Designing an antibody Fv against RsfS

The target is the ribosomal silencing factor RsfS from Ignavibacteriota, possibly a single domain of the protein. The site combines a face of beta strands, neighboring helices and the loops around them.

Target sequence: MAVTVKKPRTVKGFATLCAQLAAEKLAENIQILDLTKIESAPADYFVICTCQSDTQVRAVAGIVEQGGKEAGSGIPRSEGWDSQWIIIDFFDVVVHIMHHEARDFYKLEKMWSDAEFSILNENSNVVPLKAPTKNSKKSVEIVPEKE

Starting heavy and light variable domains: VH: EVQLVQSGPELKKPGASVKVSCKASGYMLAFLFLNWVRQAPGQGLEWMGWIEFGNGETTYADDFKGRFVFSLDTSVSTAYLQISSLKAEDTAVYYCERLVPIYNWGQGTLVTVSS VL: DIQVTQSPSSLSASVGDRVTITCITSTDKPPILNWYQQKPGKVPKLLISGASHRQPGVPSRFSGSGSGTDFTLTISSLQPEDVATYYCLQMRDQQGTFGQGTKVEIK

Computed backbone of the complex, before any changes:
């Protein structure tokens, strides 16, 4: 059965699609960063996800790259296919697929802590994440669905 | 295939300053973490610290806090290492290394500090 | 302070020998640990990233293993072109530390 990927109408919708594709390959700790209010940002949105093995990193990157193309993004730029961190650059949306060791060491979300953070809930819908405070430069807290 | 190009060798007197450049070519520069690494003649590699291209934040190894300053000019995709109050012991090859997402090295910049 | 102990400081082996170089780190959390080769007069070259991930173009006789605090670079069958100094780099807590290096020679 062929699955047709429909083109999202907005950049945020495209970022959401990328997050959902990563989740299909069981990527974890998937965060969507809205950078649109950050003047010097290299994109409108980041999608950051975590993988448990190098094999999973490549599998997630593959489904994201192919799904983005099928959704009409054109050919993305990509880098890091032989490493613990693959970047797929769809220009308005940049997807970071990271081995858990790289995610923990580089703390990419800390670099962009002024972004507005969102996650996918259990139904694959985007829900906001608690924004960091001025006194906390740590990673953004995930708001649990069943506190 | 090297995509980091460093400035040429420098000959300085003690007390002077030097500024080494490392131009990153290619793509995805906002995501770079760039190490600075020193190697004195006949010695091993020393990690000096890094600079994050996305936000310009710097981290220094303890032995390199003070006279060593990393900086960044994103408009020309170039990182800089500035060393002030040069001492003879600063004579070394200085490398930049791209950490992520792909690892590669600049060709090195020899700085010689001689009376 | 993160400390890395690399051993041996130097070794001499025959062509075809199995060579083992170790790095022991002072941290109890898994670091990112890389292995580098530096041939005389050349810039360093990354061989192994993340303890075990051989880089493109690196011969299969090079392998990395280990976790926690103990890490090993192995050359399964030493070749003349492997004469170099080898370094580990440990990265953890936004700090890096090189081992002191292991000079490998052919006897």
């Amino acid at each position: 059965m062929a699955v047709t990927v429909k083109k999202p109408r907005t950049v945020k919708g495209f970022a959401t699609l990328c997050a959902q594709l990563a989740a299909e390959k069981l990527a974890e700790n998937i965060q969507i960063l809205d950078l649109t209010k950050i003047e010097s940002a290299p994109a409108d949105y980041f999608v950051i996800c975590t993988c448990q093995s190098d094999t999973q990193v490549r599998a997630v990157a593959g489904i994201v790259e192919q799904g983005g193309k099928e959704a009409g993004s054109g050919i993305p730029r990509s880098e890091g296919w032989d490493s613990q961190w693959i970047i797929i650059d769809f220009f308005d949306v940049v997807v970071h697929i990271m081995h858990h060791e790289a995610r923990d060491f580089y703390k990419l979300e800390k670099m962009w802590s002024d972004a507005e953070f969102s996650i996918l809930n259990e139904n694959s819908n985007v829900v906001p994440l608690k924004a960091p405070t001025k006194n906390s430069k740590k990673s953004v807290e995930i708001v649990p669905e069943k506190e | 295939e090297v995509q980091l190009v460093q400035s040429g060798p420098e000959l300085k007197k003690p007390g002077a300053s030097v500024k080494v450049s490392c131009k990153a070519s290619g793509y995805m520069l906002a995501f770079l973490f760039l190490n600075w690494v020193r190697q004195a003649p006949g010695q091993g590699l020393e990690w000096m610290g890094w600079i994050e291209f996305g936000n310009g934040e710097t981290t220094y190894a303890d032995d390199f806090k003070g006279r060593f300053v990393f900086s960044l000019d994103t408009s020309v995709s170039t990182a800089y290492l500035q060393i002030s109050s040069l001492k003879a012991e600063d004579t070394a090859v200085y490398y930049c290394e791209r950490l992520v997402p792909i690892y590669n090295w600049g060709q090195g910049t020899l700085v010689t500090v001689s009376s | 302070d993160i400390q890395v102990t690399q051993s041996p400081s130097s070794l001499s082996a025959s062509v075809g020998d199995r060579v083992t170089i170790t790095c022991i780190t002072s941290t109890d959390k898994p670091p990112i640990l890389n292995w580098y080769q530096q041939k005389p007069g050349k810039v360093p070259k990354l061989l192994i990233s993340g303890a075990s991930h051989r880089q493109p173009g690196v011969p299969s006789r090079f392998s990395g293993s280990g976790s926690g605090t103990d890490f090993t670079l192995t050359i399964s069958s030493l070749q003349p072109e492997d004469v170099a100094t080898y370094y580990c780099l440990q990265m953890r807590d936004q700090q890096g530390t090189f081992g002191q290096g292991t000079k490998v020679e052919i006897k």

Every structure and outcome here comes from prediction, and no binding has been measured. Numbering runs sequentially along each chain rather than following an antibody scheme.

At the start, heavy F31 in CDR-H1 lies against target P42, F46, I87, V94 and H96. Heavy F33, W50 and V100 share a patch formed by target W85, F105, Y106 and M111, while heavy R98 makes a salt bridge with target E79. Each design adds mutations to the running best, which is initially this antibody.

Design 1. Do heavy E52V and light M91V together sacrifice predicted binding strength? Prediction: no, strength is about preserved. In CDR-H2, heavy V52 packs against target M111 as the glutamate does. In CDR-L3, light M91 rests on target F105, but the shorter valine finds no steady partner. The binder also shifts: heavy M28 leaves target R77, S78 and E79, while heavy L29 and F53 meet target P42 and heavy L32 meets target W85. These gains and losses may cancel. Neither mutation is kept.

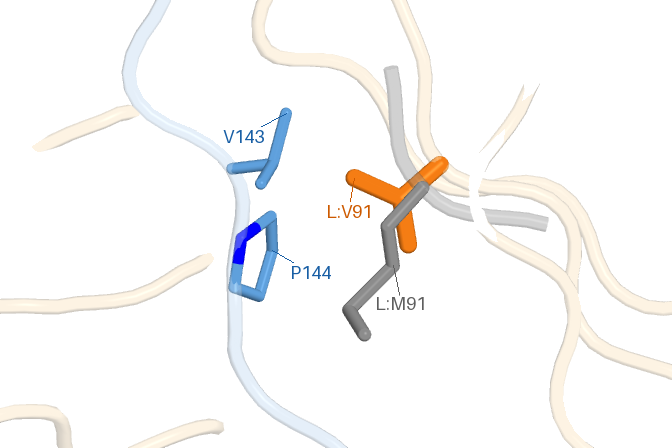
Light M91V with target V143 and P144, the old binder laid onto the new pose; in the close-ups the old side chain is gray, the new one orange and the target blue. In every panel, a dashed line is a polar contact in that particular model; the discussion ignores those that don't recur across predictions.

Design 2. Where does the variant with heavy Y27D and V100L land relative to the running best? Prediction: above it. In CDR-H3, heavy L100 keeps the valine's packing on target W85 and Y106 and adds a backbone hydrogen bond to Y106. Heavy F33 gains target L108, heavy W50 trades target F105 for M111, and heavy N55 hydrogen bonds to the M111 backbone. Heavy position 27, in CDR-H1, only grazes the target with either residue. The longer leucine plausibly settles better against the aromatic rings, but the credit belongs to the pair. Both mutations are carried forward.

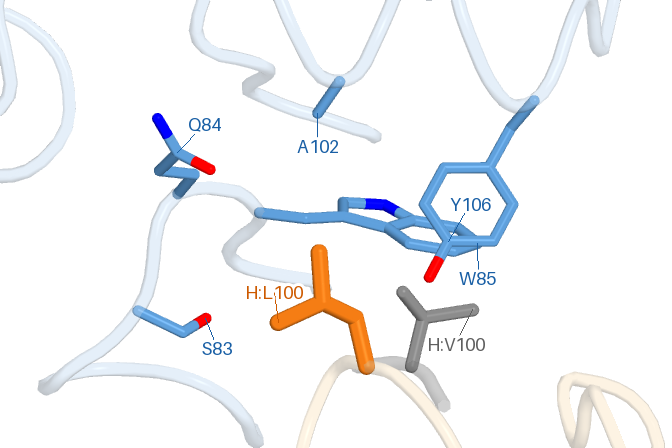
Heavy V100L with target S83, Q84, W85, A102 and Y106.

Design 3. Do light I32D and D93R weaken or strengthen the modelled association with the target? Prediction: they weaken it greatly. Light I32 in CDR-L1 packs on target E101, A102 and F105, whereas aspartate barely reaches the surface and brings a negative charge near E101. Light D93 in CDR-L3 has a salt bridge with target K107, which the positively charged arginine cannot make. The heavy W50, E52 and N55 contacts with target M111 also disappear. Either mutation could be costly, and neither is kept.

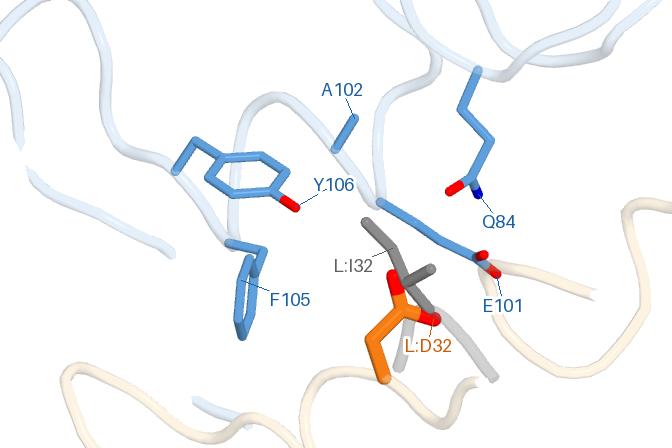
Light I32D with target Q84, E101, A102, F105 and Y106.

Design 4. Suppose heavy E57K is present. Is the antibody expected to become a poorer binder? Prediction: yes, a poorer one. Heavy E57 in CDR-H2 leans on target M111, but lysine holds no steady contact. Heavy N55 loses its hydrogen bond to the M111 backbone, and light Q94 comes away from target K107, although heavy W50 gains target F105 and Y106. No salt bridge is broken, so the charge reversal may act indirectly by unsettling the loop. The glutamate stays.

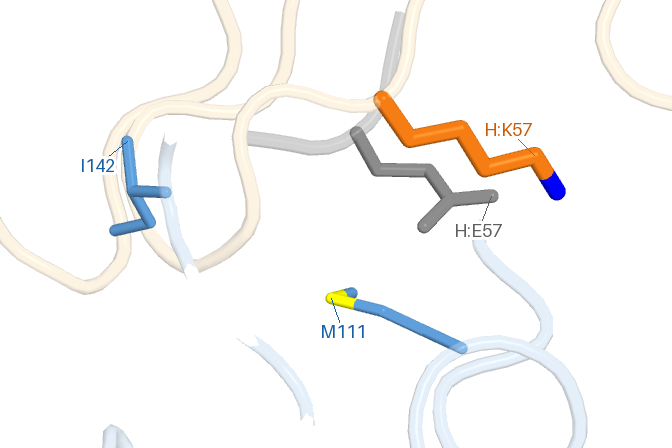
Heavy E57K with target M111 and I142.

Design 5. Does heavy F31L sacrifice computed binding strength? Prediction: yes, strength is sacrificed. The phenylalanine ring spans target P42, F46, I87, V94 and H96, while leucine makes no lasting contact in this model. Heavy M28 also loses target I87, and heavy L100 loses its hydrogen bond to target Y106. A new salt bridge from heavy D27 to target R77 does not make up the difference. Leucine is hydrophobic too, but probably too small to cover this broad patch. The phenylalanine stays.

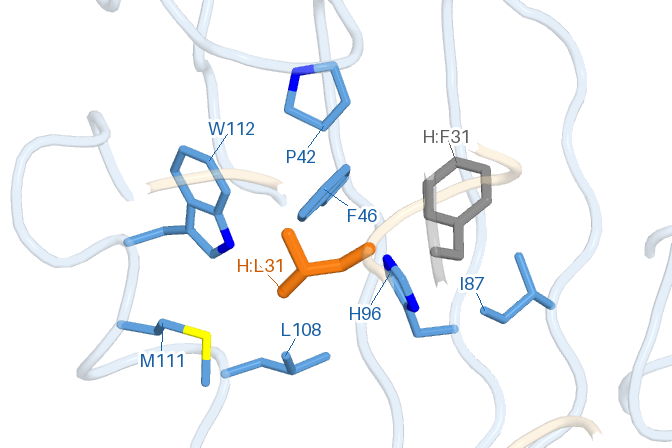
Heavy F31L with target P42, F46, I87, H96, L108, M111 and W112.

Design 6. Where does the heavy N55I variant land relative to the running best? Prediction: on par. Heavy N55 in CDR-H2 hydrogen bonds to the backbone of target M111 and touches W112. Isoleucine gives up the bond but packs on both residues, so nonpolar contact appears to stand in for the polar one. The running best keeps asparagine.

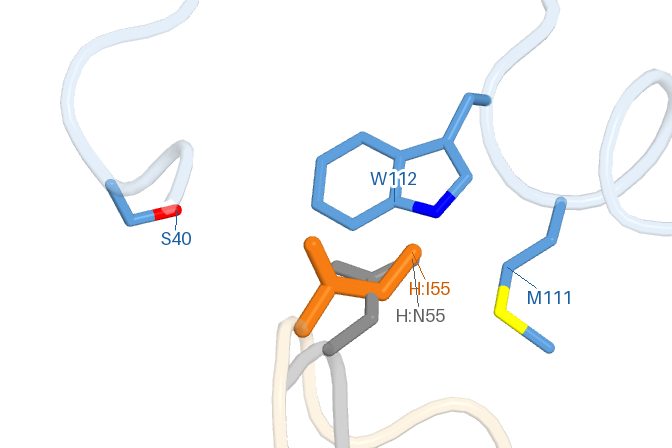
Heavy N55I with target S40, M111 and W112.

Design 7. Does heavy L99I weaken or strengthen the predicted association? Prediction: it weakens it. Heavy L99 in CDR-H3 touches both target F105 and Y106, but isoleucine reaches only Y106, and the neighboring heavy L100 loses its backbone hydrogen bond to that tyrosine. The two side chains are the same size, which points to shape: branching next to the backbone may shorten the reach and disturb the loop. The mutation is dropped.

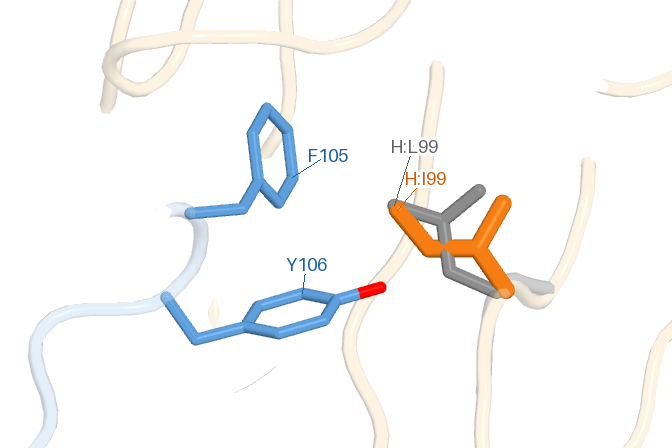
Heavy L99I with target F105 and Y106.

Design 8. Suppose light G50A is present. Would the modelled antibody be a poorer binder? Prediction: no, a better one. Light G50 in CDR-L2 hardly meets target Q84, while alanine packs against it. The added methyl group likely fills a small gap and may also steady the loop. The gain comes even though heavy L99 loses touch with target Y106. This lone mutation joins the running best.

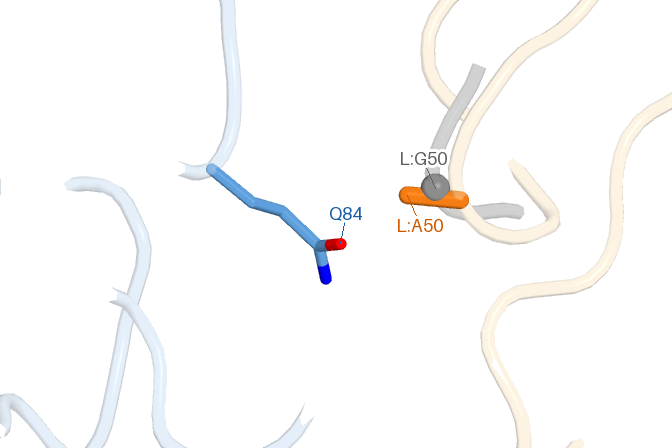
Light G50A with target Q84.

Design 9. Does heavy P101G sacrifice predicted binding strength? Prediction: yes, a great deal of it. Heavy P101 in CDR-H3 packs on target W85 and I87, and its backbone hydrogen bonds to target S83. With glycine, the complex cannot be placed with confidence, so the new contacts are unknown. Removing the proline ring takes away both a packing surface and a restraint on the backbone, and either could matter. The proline stays.

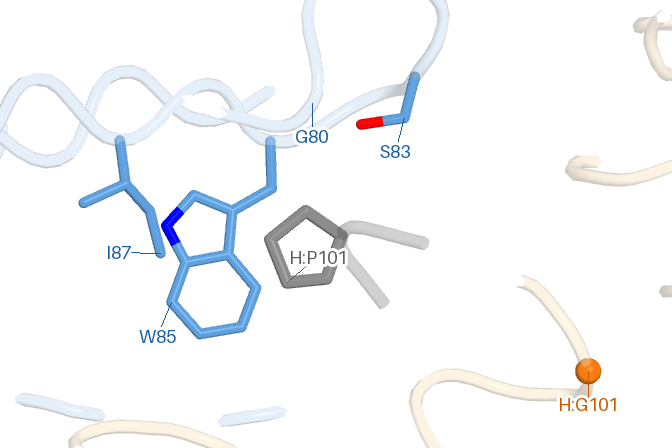
Heavy P101G with target G80, S83, W85 and I87, the variant laid onto the earlier design's pose.

Design 10. Where does the variant with heavy N55L and light I32L land relative to the running best? Prediction: below it. Heavy L55 packs on target M111 and W112 but lacks the asparagine's hydrogen bonds with target M111 and K138. Light L32 touches target E101, A102 and F105, just as isoleucine does. Since heavy N55I gives up the M111 bond at no clear cost, the contacts do not fully explain the decline. Leucine may fit less well at either position. Both mutations are dropped.

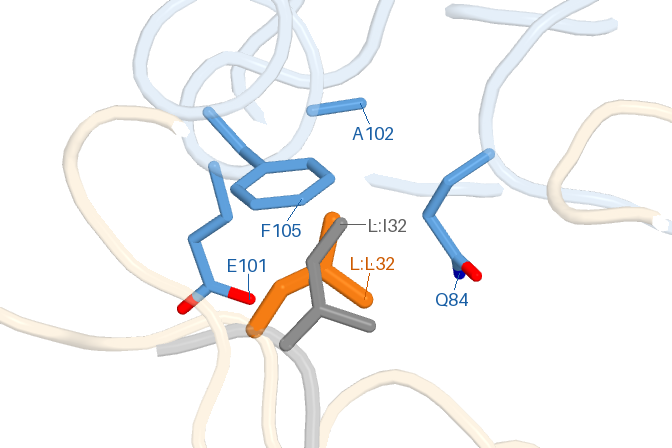
Light I32L with target Q84, E101, A102 and F105.

Design 11. Do heavy W50M and light P30V weaken or strengthen the computed association? Prediction: they weaken it sharply. Heavy W50 in CDR-H2 covers target F105 and Y106, while methionine keeps only F105. Light V30 in CDR-L1 packs on target E101, which proline only brushes. Elsewhere, heavy L99 regains target Y106, but heavy E57 loses target M111 and light Q94 loses target K107. Loss of the broad tryptophan ring is a plausible cause, though removing the proline could also reshape CDR-L1. Neither mutation is kept.

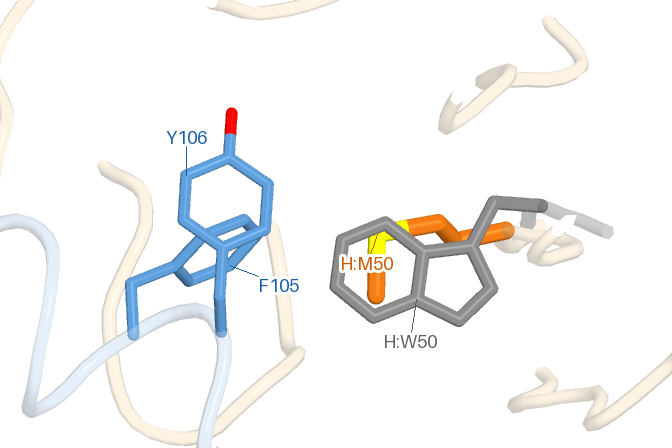
Heavy W50M with target F105 and Y106.

Design 12. Suppose heavy N55L and light R92K are present. Is a poorer binder expected? Prediction: yes, a much poorer one. Heavy L55 again lacks the asparagine's hydrogen bonds, and now touches only target M111. Light position 92 in CDR-L3 skims target F105 as either arginine or lysine. The binder shifts, pulling light I32 off target E101 and A102 and heavy E57 off target M111, while heavy D27 meets target R77 and light P56 meets target D82. The contacts do not show which mutation drives the shift. Both are dropped.

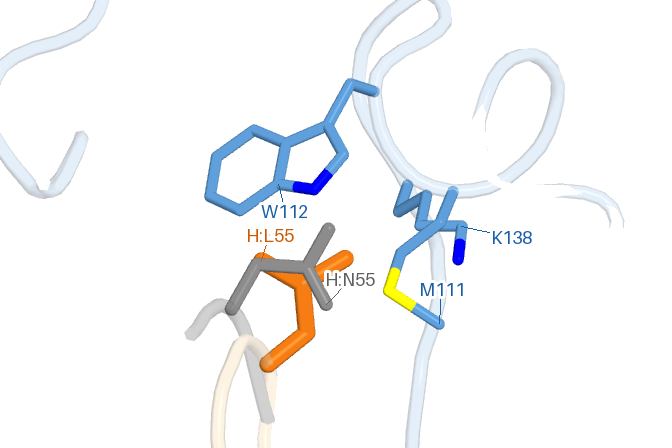
Heavy N55L with target M111, W112 and K138.

Design 13. Do light I32N and D93W sacrifice modelled binding strength? Prediction: yes, severely. The variant has no reliable pose, so only the old contacts can guide us. Polar asparagine replaces the isoleucine lying on target E101, A102 and F105, and bulky, uncharged tryptophan replaces the salt-bridge partner of target K107. As in design 3, these positions change together, so their effects cannot be separated. The running best is unchanged.

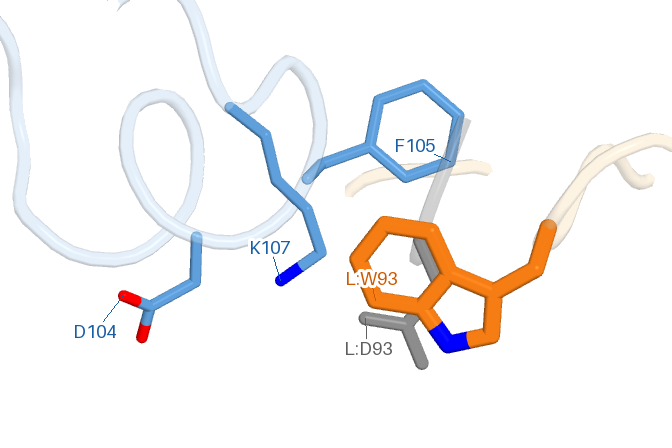
Light D93W with target D104, F105 and K107.

Design 14. Where does the variant with heavy E52L and light S52T land relative to the running best? Prediction: above it. Heavy E52 touches target M111, and leucine extends that packing to W112. Light position 52 in CDR-L2 makes no steady contact with either residue. Light I32 gains target Q84, while heavy E57 leaves target M111 and light D93 packs less closely on target K107. Replacing a charge with a nonpolar side chain beside methionine and tryptophan is the likelier source of the gain. The valine of design 1 reaches only M111, so length may count, though neither design isolates the position. Both mutations are carried forward.

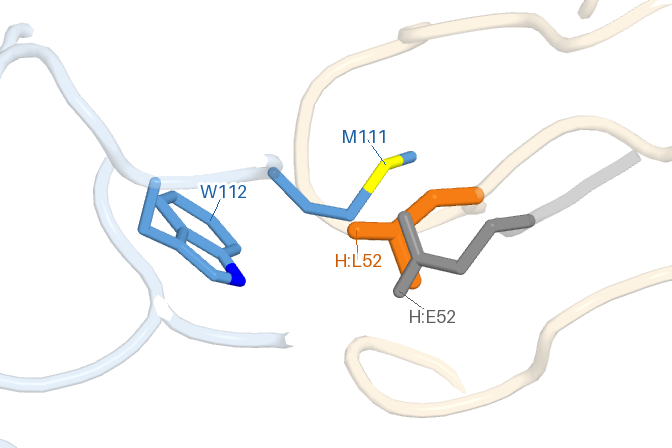
Heavy E52L with target M111 and W112.

Design 15. Do heavy F31L and light D93E weaken or strengthen the predicted association? Prediction: they weaken it. This time heavy L31 holds target P42, F46 and I87, but misses the ring's contacts with V94 and H96. Light E93 keeps the salt bridge to target K107 and avoids the aspartate's close approach to the like charge of target D104. Heavy M28 moves from target I87 to D89, and light I32 loses target Q84. Because heavy F31L also fares worse alone, it is the likelier cause. Neither mutation is kept.

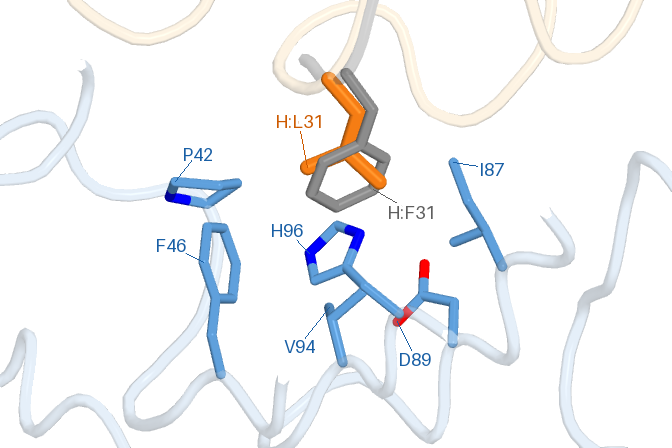
Heavy F31L with target P42, F46, I87, D89, V94 and H96.

The best overall is design 14, carrying heavy Y27D, E52L and V100L with light G50A and S52T. It is predicted to bind far better than the starting antibody, and its interface is modelled with confidence.

Final sequences: VH: EVQLVQSGPELKKPGASVKVSCKASGDMLAFLFLNWVRQAPGQGLEWMGWILFGNGETTYADDFKGRFVFSLDTSVSTAYLQISSLKAEDTAVYYCERLLPIYNWGQGTLVTVSS VL: DIQVTQSPSSLSASVGDRVTITCITSTDKPPILNWYQQKPGKVPKLLISAATHRQPGVPSRFSGSGSGTDFTLTISSLQPEDVATYYCLQMRDQQGTFGQGTKVEIK

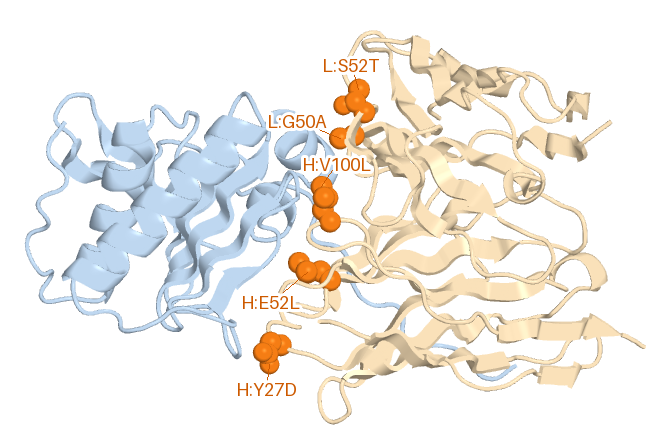
The whole final complex, with the target pale blue, the binder pale orange and side chains that differ from the start as orange spheres.

What does this target want from a binder? The predictions favor well-shaped hydrophobic side chains, above all on the heavy chain. The single mutations support an aromatic ring at heavy 31 for the patch around target F46 and I87, leucine at heavy 99 against target F105, and proline at heavy 101 against target W85 and I87. They also favor alanine over glycine at light 50 beside target Q84, and glutamate over lysine at heavy 57. Heavy 55 accepts asparagine or isoleucine beside target M111 and W112.

With less certainty, because the mutations come in pairs, the predictions favor leucine at heavy 100 against target W85 and Y106, leucine at heavy 52 against target M111 and W112, and tryptophan at heavy 50 over target F105 and Y106. The same caution applies to isoleucine at light 32 near target A102 and an acidic residue at light 93 facing target K107. Heavy F33 and the salt bridge from heavy R98 to target E79 remain in the final interface but are untested.

The predictions argue against shrinking the aromatic side chains, replacing the CDR-H3 proline with glycine, or making light 32 polar while removing the acid at light 93. Even a swap as mild as leucine to isoleucine can carry a predicted cost on this surface.